Researcher: The target is a DUF465 domain-containing protein from Bacteroidales: MKPFELRLAELHSRNSNHLRNLRAFAADADRIAAISREERQLIHEQIEHMSRLDAVLEQRMKLHNIPV

The starting minibinder has 88 residues: MEKTKKEKRIELDIEILRIIFGFFALEIRLAKFGEKDGYFKDDIELMKKLLREAIHVIDDDEDDNPEVKRQRKRFEMYVNYDFDDEEE

Co-folded model of the target and the binder:
């Protein structure tokens, strides 16, 4: 695997792990209720950005024949 | 044919750069909360790491594209602004 392909796969893995943890946080009603409305909005925006990044990274990995 | 693959790669990389830009805006706002709430601290550090890594998956060969050039320049301005770009 080429060096950039390893970095691409690593970035995807780290983003996917973070997104999973963030979604679990956002699904926890007690934790969400404990933070401000502003913080809830930022978390939702972050999930949206990370979800878009996840989709783009998967498409790049497919272009380079890297297993997702 | 070759236009399709190369153009698709460039479009995806431009979108990565735009997503990184959105992360910078979020990181600044989250950092003020993250230092006070322990759980955001790990999240902020991971986001900074993702942003630094994302630049390295974009090939310099794409700098001929005007939109890639513009997005890289915007990113360099933010990197020099004082996040984790200072010698740490």

Where do they meet?

Modeller: Binder helix 1 follows the target from Glu39 to Leu63, while helix 2 mainly covers Arg7 to Phe25. The structures and the effect of each change are computed predictions, not measurements.

Researcher: Binder Leu12, in helix 1, rests against target Val56, Gln59 and Arg60. Would L12F make a stronger or weaker predicted binder?

Modeller: Weaker. No reliable pose emerges. The ring may be too bulky for the space leucine fills.

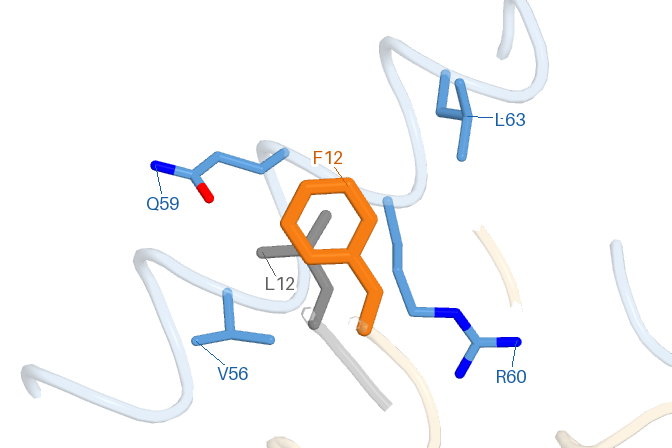
L12F beside target Val56, Gln59, Arg60 and Leu63, with the old side chain gray, the new one orange and target residues blue. Each close-up shows one of several predicted models, with close polar atoms joined by dashes; some don't hold up in repeat predictions, and the text doesn't count them.

Researcher: Binder Ile19 touches target Arg52 and Leu53, while Leu50, in helix 2, meets target Leu11, Arg14 and Asn15. Would dropping I19R/L50F mean missing a better binder?

Modeller: No, predicted binding declines, and the pose is uncertain. Repulsion from target Arg52 or crowding by the ring could contribute, but neither change is isolated.

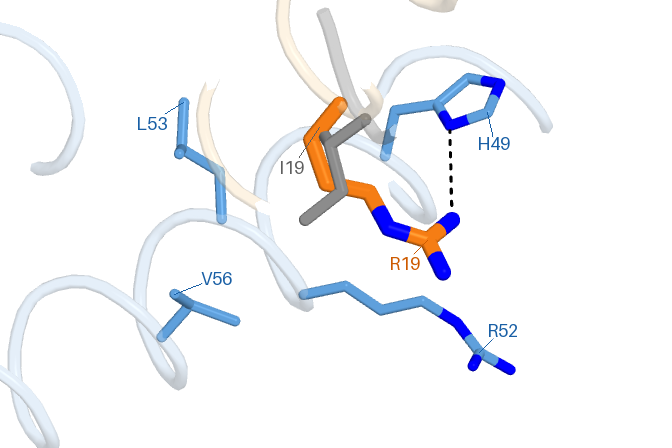
I19R near target His49, Arg52, Leu53 and Val56.

Researcher: In helix 2, Glu53 forms a salt bridge with target Arg14, and Ile58 grazes target Arg60. Describe the predicted effect of E53N/I58S.

Modeller: Decline. The binder has no dependable placement. Losing either the charge pair or isoleucine's hydrophobic bulk might explain it.

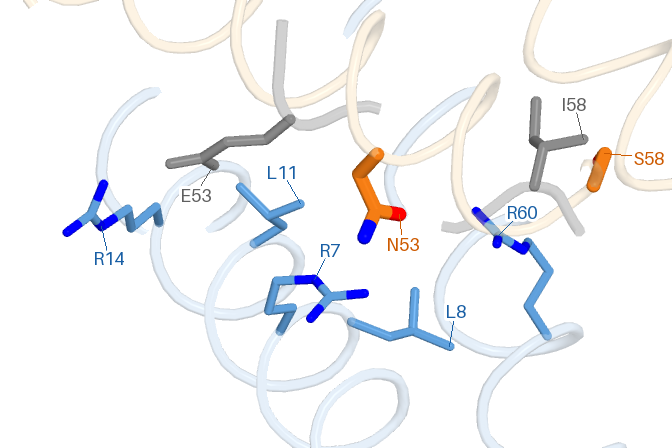
E53N/I58S with target Arg7, Leu8, Leu11, Arg14 and Arg60.

Researcher: F33Y/E53L replaces that same glutamate along with binder Phe33, which lies against target Glu39 and Leu42. Should I expect better or worse binding than the parent's?

Modeller: Worse, with no trustworthy pose predicted. Leucine cannot keep the salt bridge, though tyrosine's added hydroxyl could also matter.

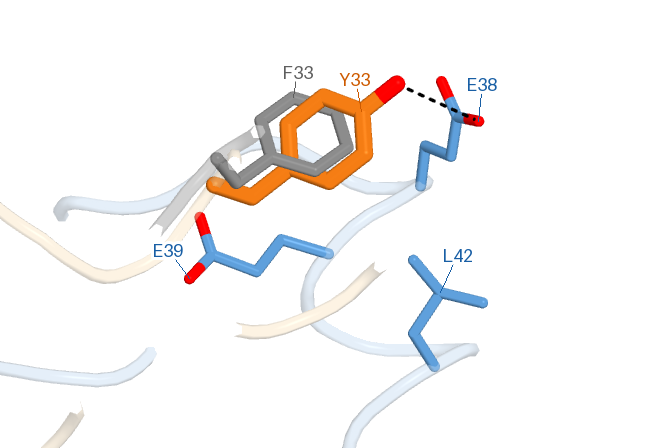
F33Y beside target Glu38, Glu39 and Leu42.

Researcher: Arg29, in helix 1, leans on target Leu42. Would you call R29A stronger or weaker?

Modeller: Weaker in the prediction, which leaves the pose unresolved. Alanine is probably too short to cover that leucine.

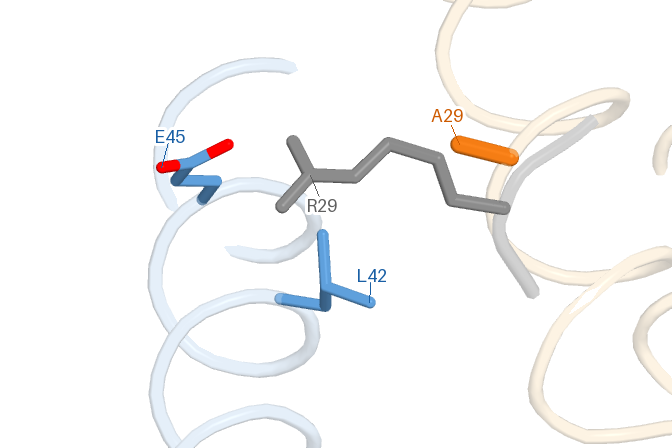
R29A with target Leu42 and Glu45.

Researcher: Arg9, early in helix 1, only brushes target Leu63 and His64. Would I miss a better binder by skipping R9E?

Modeller: Yes, predicted binding improves, so this becomes the parent. Glu9 forms a salt bridge with target Arg60 and a hydrogen bond with His64, while binder Phe40 gains contact with target Ile35. Reversing the charge plausibly suits the surroundings of Arg60.

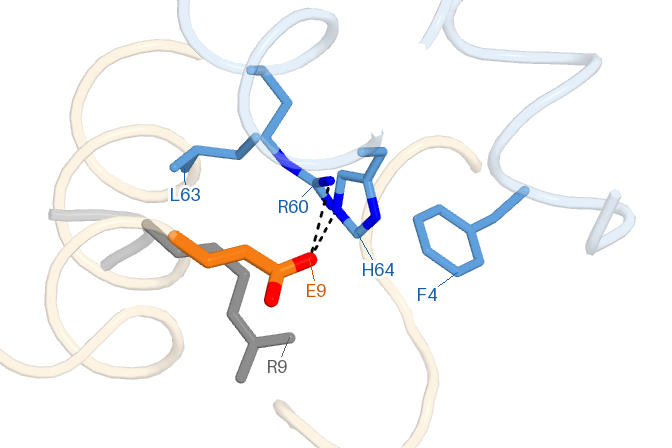
R9E among target Phe4, Arg60, Leu63 and His64.

Researcher: Binder Leu12 now touches target Leu63 as well as Val56, Gln59 and Arg60. What is predicted for L12Q?

Modeller: Decline. Glutamine keeps only Val56 and Arg60, and binder Glu9 loses its salt bridge. Together with L12F, this suggests the position needs a medium-sized hydrophobic side chain.

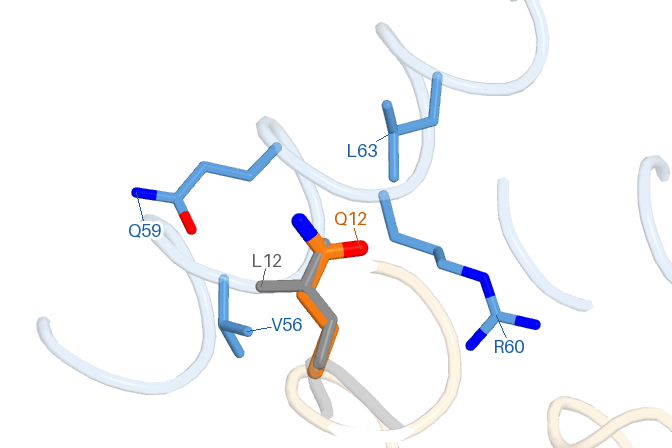
L12Q against target Val56, Gln59, Arg60 and Leu63.

Researcher: Lys49, in helix 2, lies alongside target Arg14. I'm deciding whether to order K49H. Is it better or worse?

Modeller: Predicted binding is far worse, with no credible pose. The contacts don't explain this, since removing a positive charge beside arginine looks harmless. Histidine may support the helix less well.

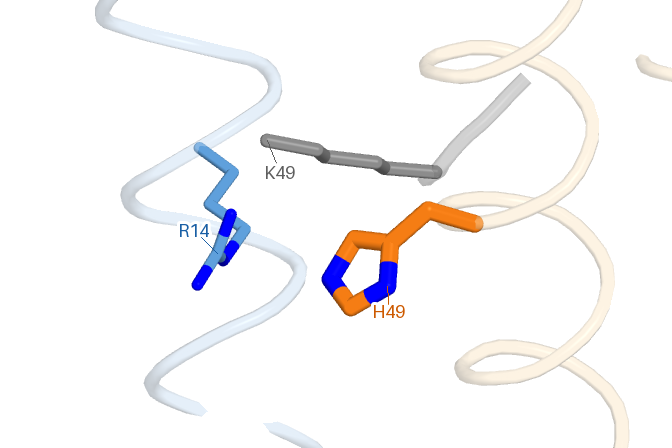
K49H next to target Arg14.

Researcher: Binder Ile58 hardly reaches target Arg60. Would I58E give a stronger or weaker binder?

Modeller: Much weaker, by prediction. Despite the possible charge pair, no convincing complex forms. Isoleucine may support local hydrophobic packing, which would also fit the earlier variant containing I58S.

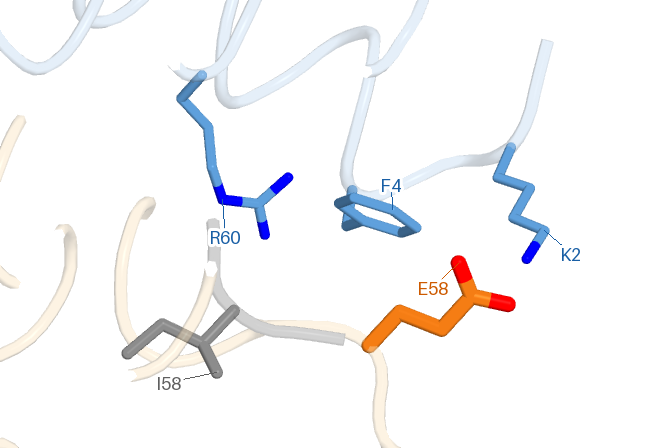
I58E laid onto the parent's pose, near target Lys2, Phe4 and Arg60.

Researcher: Neither Gly22 in helix 1 nor Asp42 in helix 2 consistently touches the target. I'm tempted to drop G22K/D42E. Would I miss anything?

Modeller: Yes, it is predicted to bind better, and both changes carry forward. Binder Lys22, Ile19 and Leu26 all gain contact with target His49, while Glu42 still has no steady partner. Added packing or steadier helices could be responsible, so neither change takes sole credit.

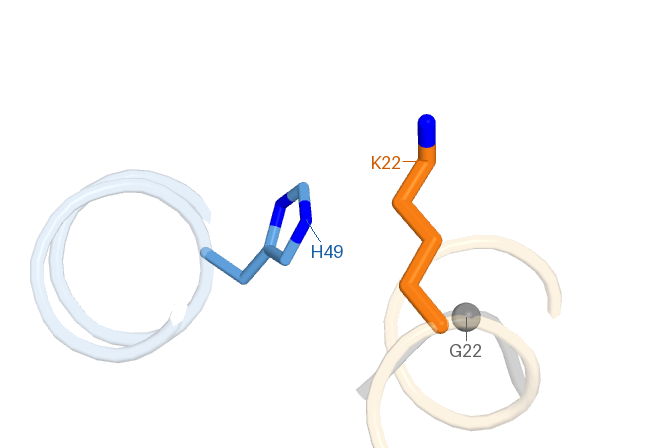
G22K beside target His49.

Researcher: Phe33, late in helix 1, now covers target Glu38, Glu39 and Leu42. A verdict on F33K?

Modeller: Decline, and the predicted drop is large. Lys33 pairs with target Glu38 but leaves Glu39 and Leu42, and binder Lys32 loses its own bridge to Glu38. The variant seems to trade one charge pair for another while giving up the ring's packing.

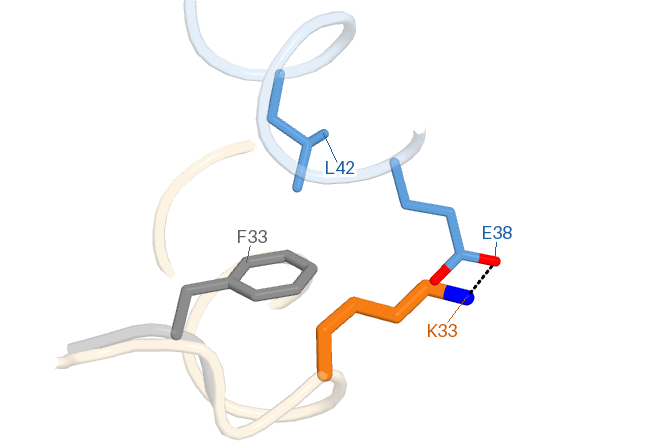
F33K near target Glu38 and Leu42, with the old binder laid onto the new pose.

Researcher: Binder Lys22 sits against target His49. Before I order K22L, is it better or worse than the parent?

Modeller: Worse; modelled binding drops. Leucine still touches His49, but binder Leu26 shifts from that histidine to target Leu42. Lysine's long, flexible chain may better preserve the neighbouring packing.

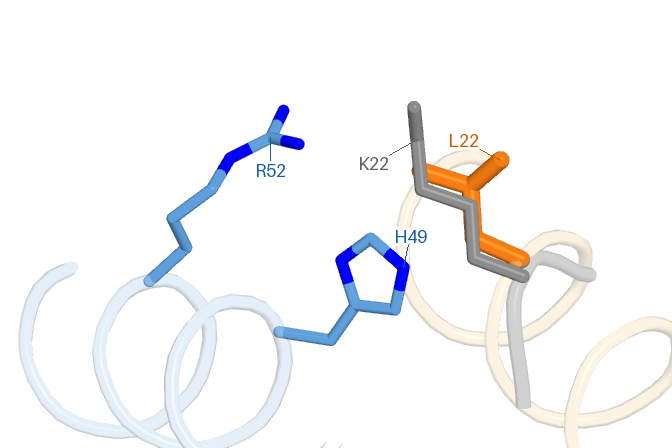
K22L with target His49 and Arg52.

Researcher: Binder Glu9 has its salt bridge to target Arg60 and hydrogen bond to His64. Is E9S stronger or weaker?

Modeller: Neither; predicted binding is comparable, and the parent keeps Glu9. Serine only skims target Arg60, Leu63 and His64. The gain from R9E may therefore owe more to removing arginine than to glutamate's new bonds.

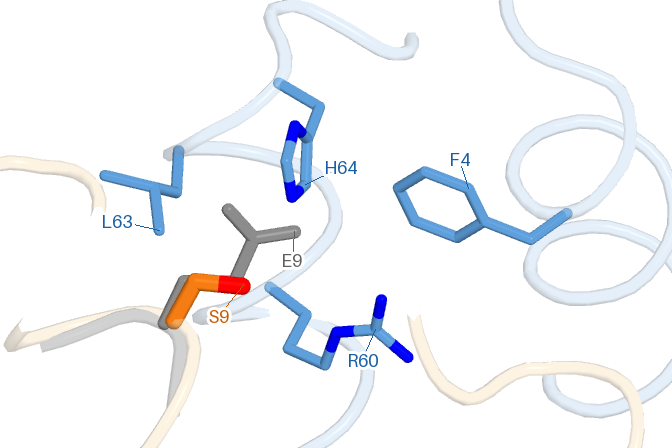
E9S among target Phe4, Arg60, Leu63 and His64.

Researcher: Back to binder Phe33, over target Glu38, Glu39 and Leu42. Would leaving out F33L cost me a better binder?

Modeller: No, computed binding declines. Leucine keeps both glutamates but misses Leu42, and binder Lys32 again loses its bridge. The penalty is smaller than with lysine, suggesting that hydrophobicity helps but the ring's breadth also counts.

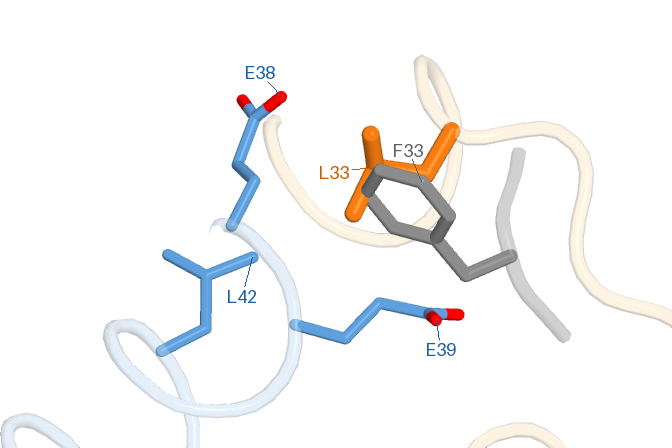
F33L near target Glu38, Glu39 and Leu42, with the old binder laid onto the new pose.

Researcher: Phe23, in helix 1, nestles against target His49, Met50 and Leu53. Sum up the prediction for F23Y.

Modeller: A steep decline. Tyrosine keeps target Met50 and reaches Gln46, but loses His49 and Leu53. Its hydroxyl is probably hard to bury in this largely hydrophobic patch.

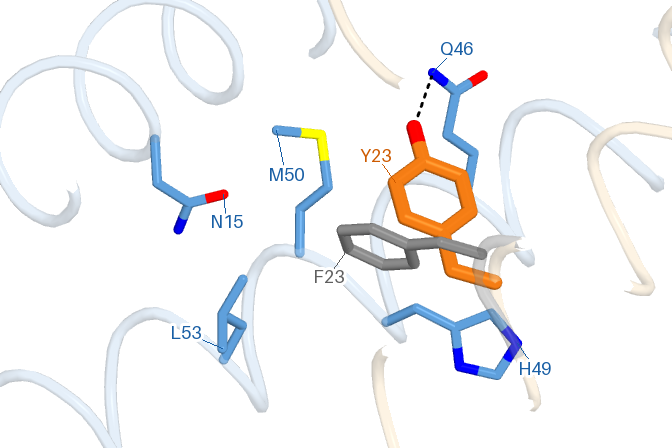
F23Y with target Gln46, His49, Met50 and Leu53.

Researcher: Binder Leu50 currently contacts target Leu11 and Asn15. If I order L50I, should I expect better or worse binding?

Modeller: Better; predicted binding improves, and the change is kept. Ile50 meets target Arg14 and Asn15. Binder Asp60 and Asp61 gain salt bridges to target Arg7 and Arg60 respectively, although some contacts go, including binder Val57's backbone hydrogen bond to Arg60. Branching closer to the backbone may subtly reseat helix 2.

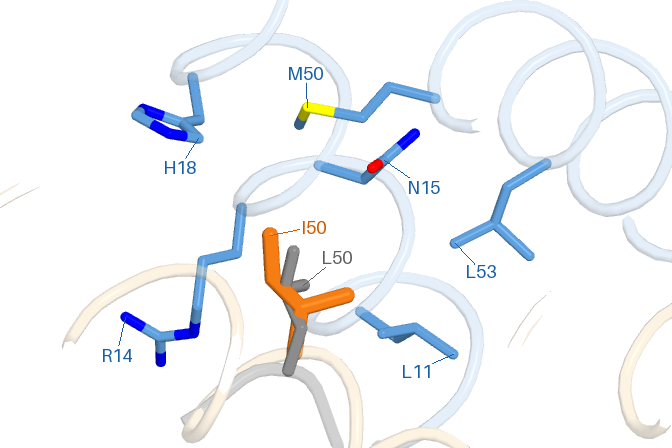
L50I amid target Leu11, Arg14, Asn15 and His18.

Researcher: Which design is best overall?

Modeller: R9E/G22K/D42E/L50I, which has a confidently modelled interface and is predicted to bind far better than the start: MEKTKKEKEIELDIEILRIIFKFFALEIRLAKFGEKDGYFKEDIELMKKILREAIHVIDDDEDDNPEVKRQRKRFEMYVNYDFDDEEE

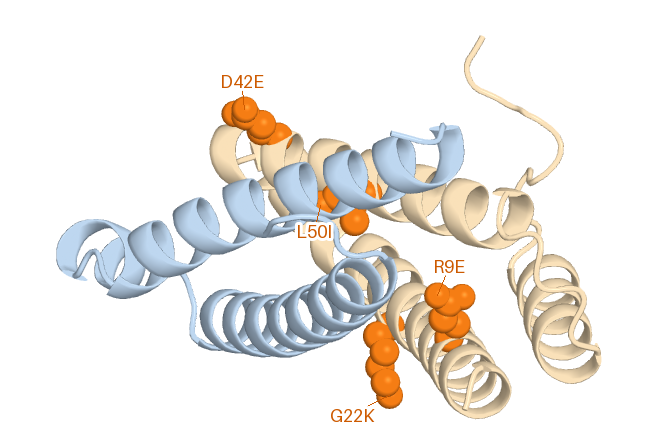
The final complex, with the target pale blue, the binder pale orange and the changed side chains as orange spheres.

Researcher: So what does this target want from a binder?

Modeller: The predictions favor closely fitted hydrophobic side chains along helix 1: leucine at 12 against target Val56, phenylalanine at 23 against Met50 and Leu53, and phenylalanine at 33 against Leu42. Between them, the binder does best with long, positively charged Lys22 and Arg29. On helix 2, the predictions favor Lys49, Ile50 and Ile58, and probably Glu53 facing target Arg14, though its evidence comes only from paired changes.

They argue against arginine at binder position 9, where glutamate or serine serves, and against extra bulk or polarity at 12, a hydroxyl at 23, and trading hydrophobic side chains at 33 or 58 for a possible salt bridge.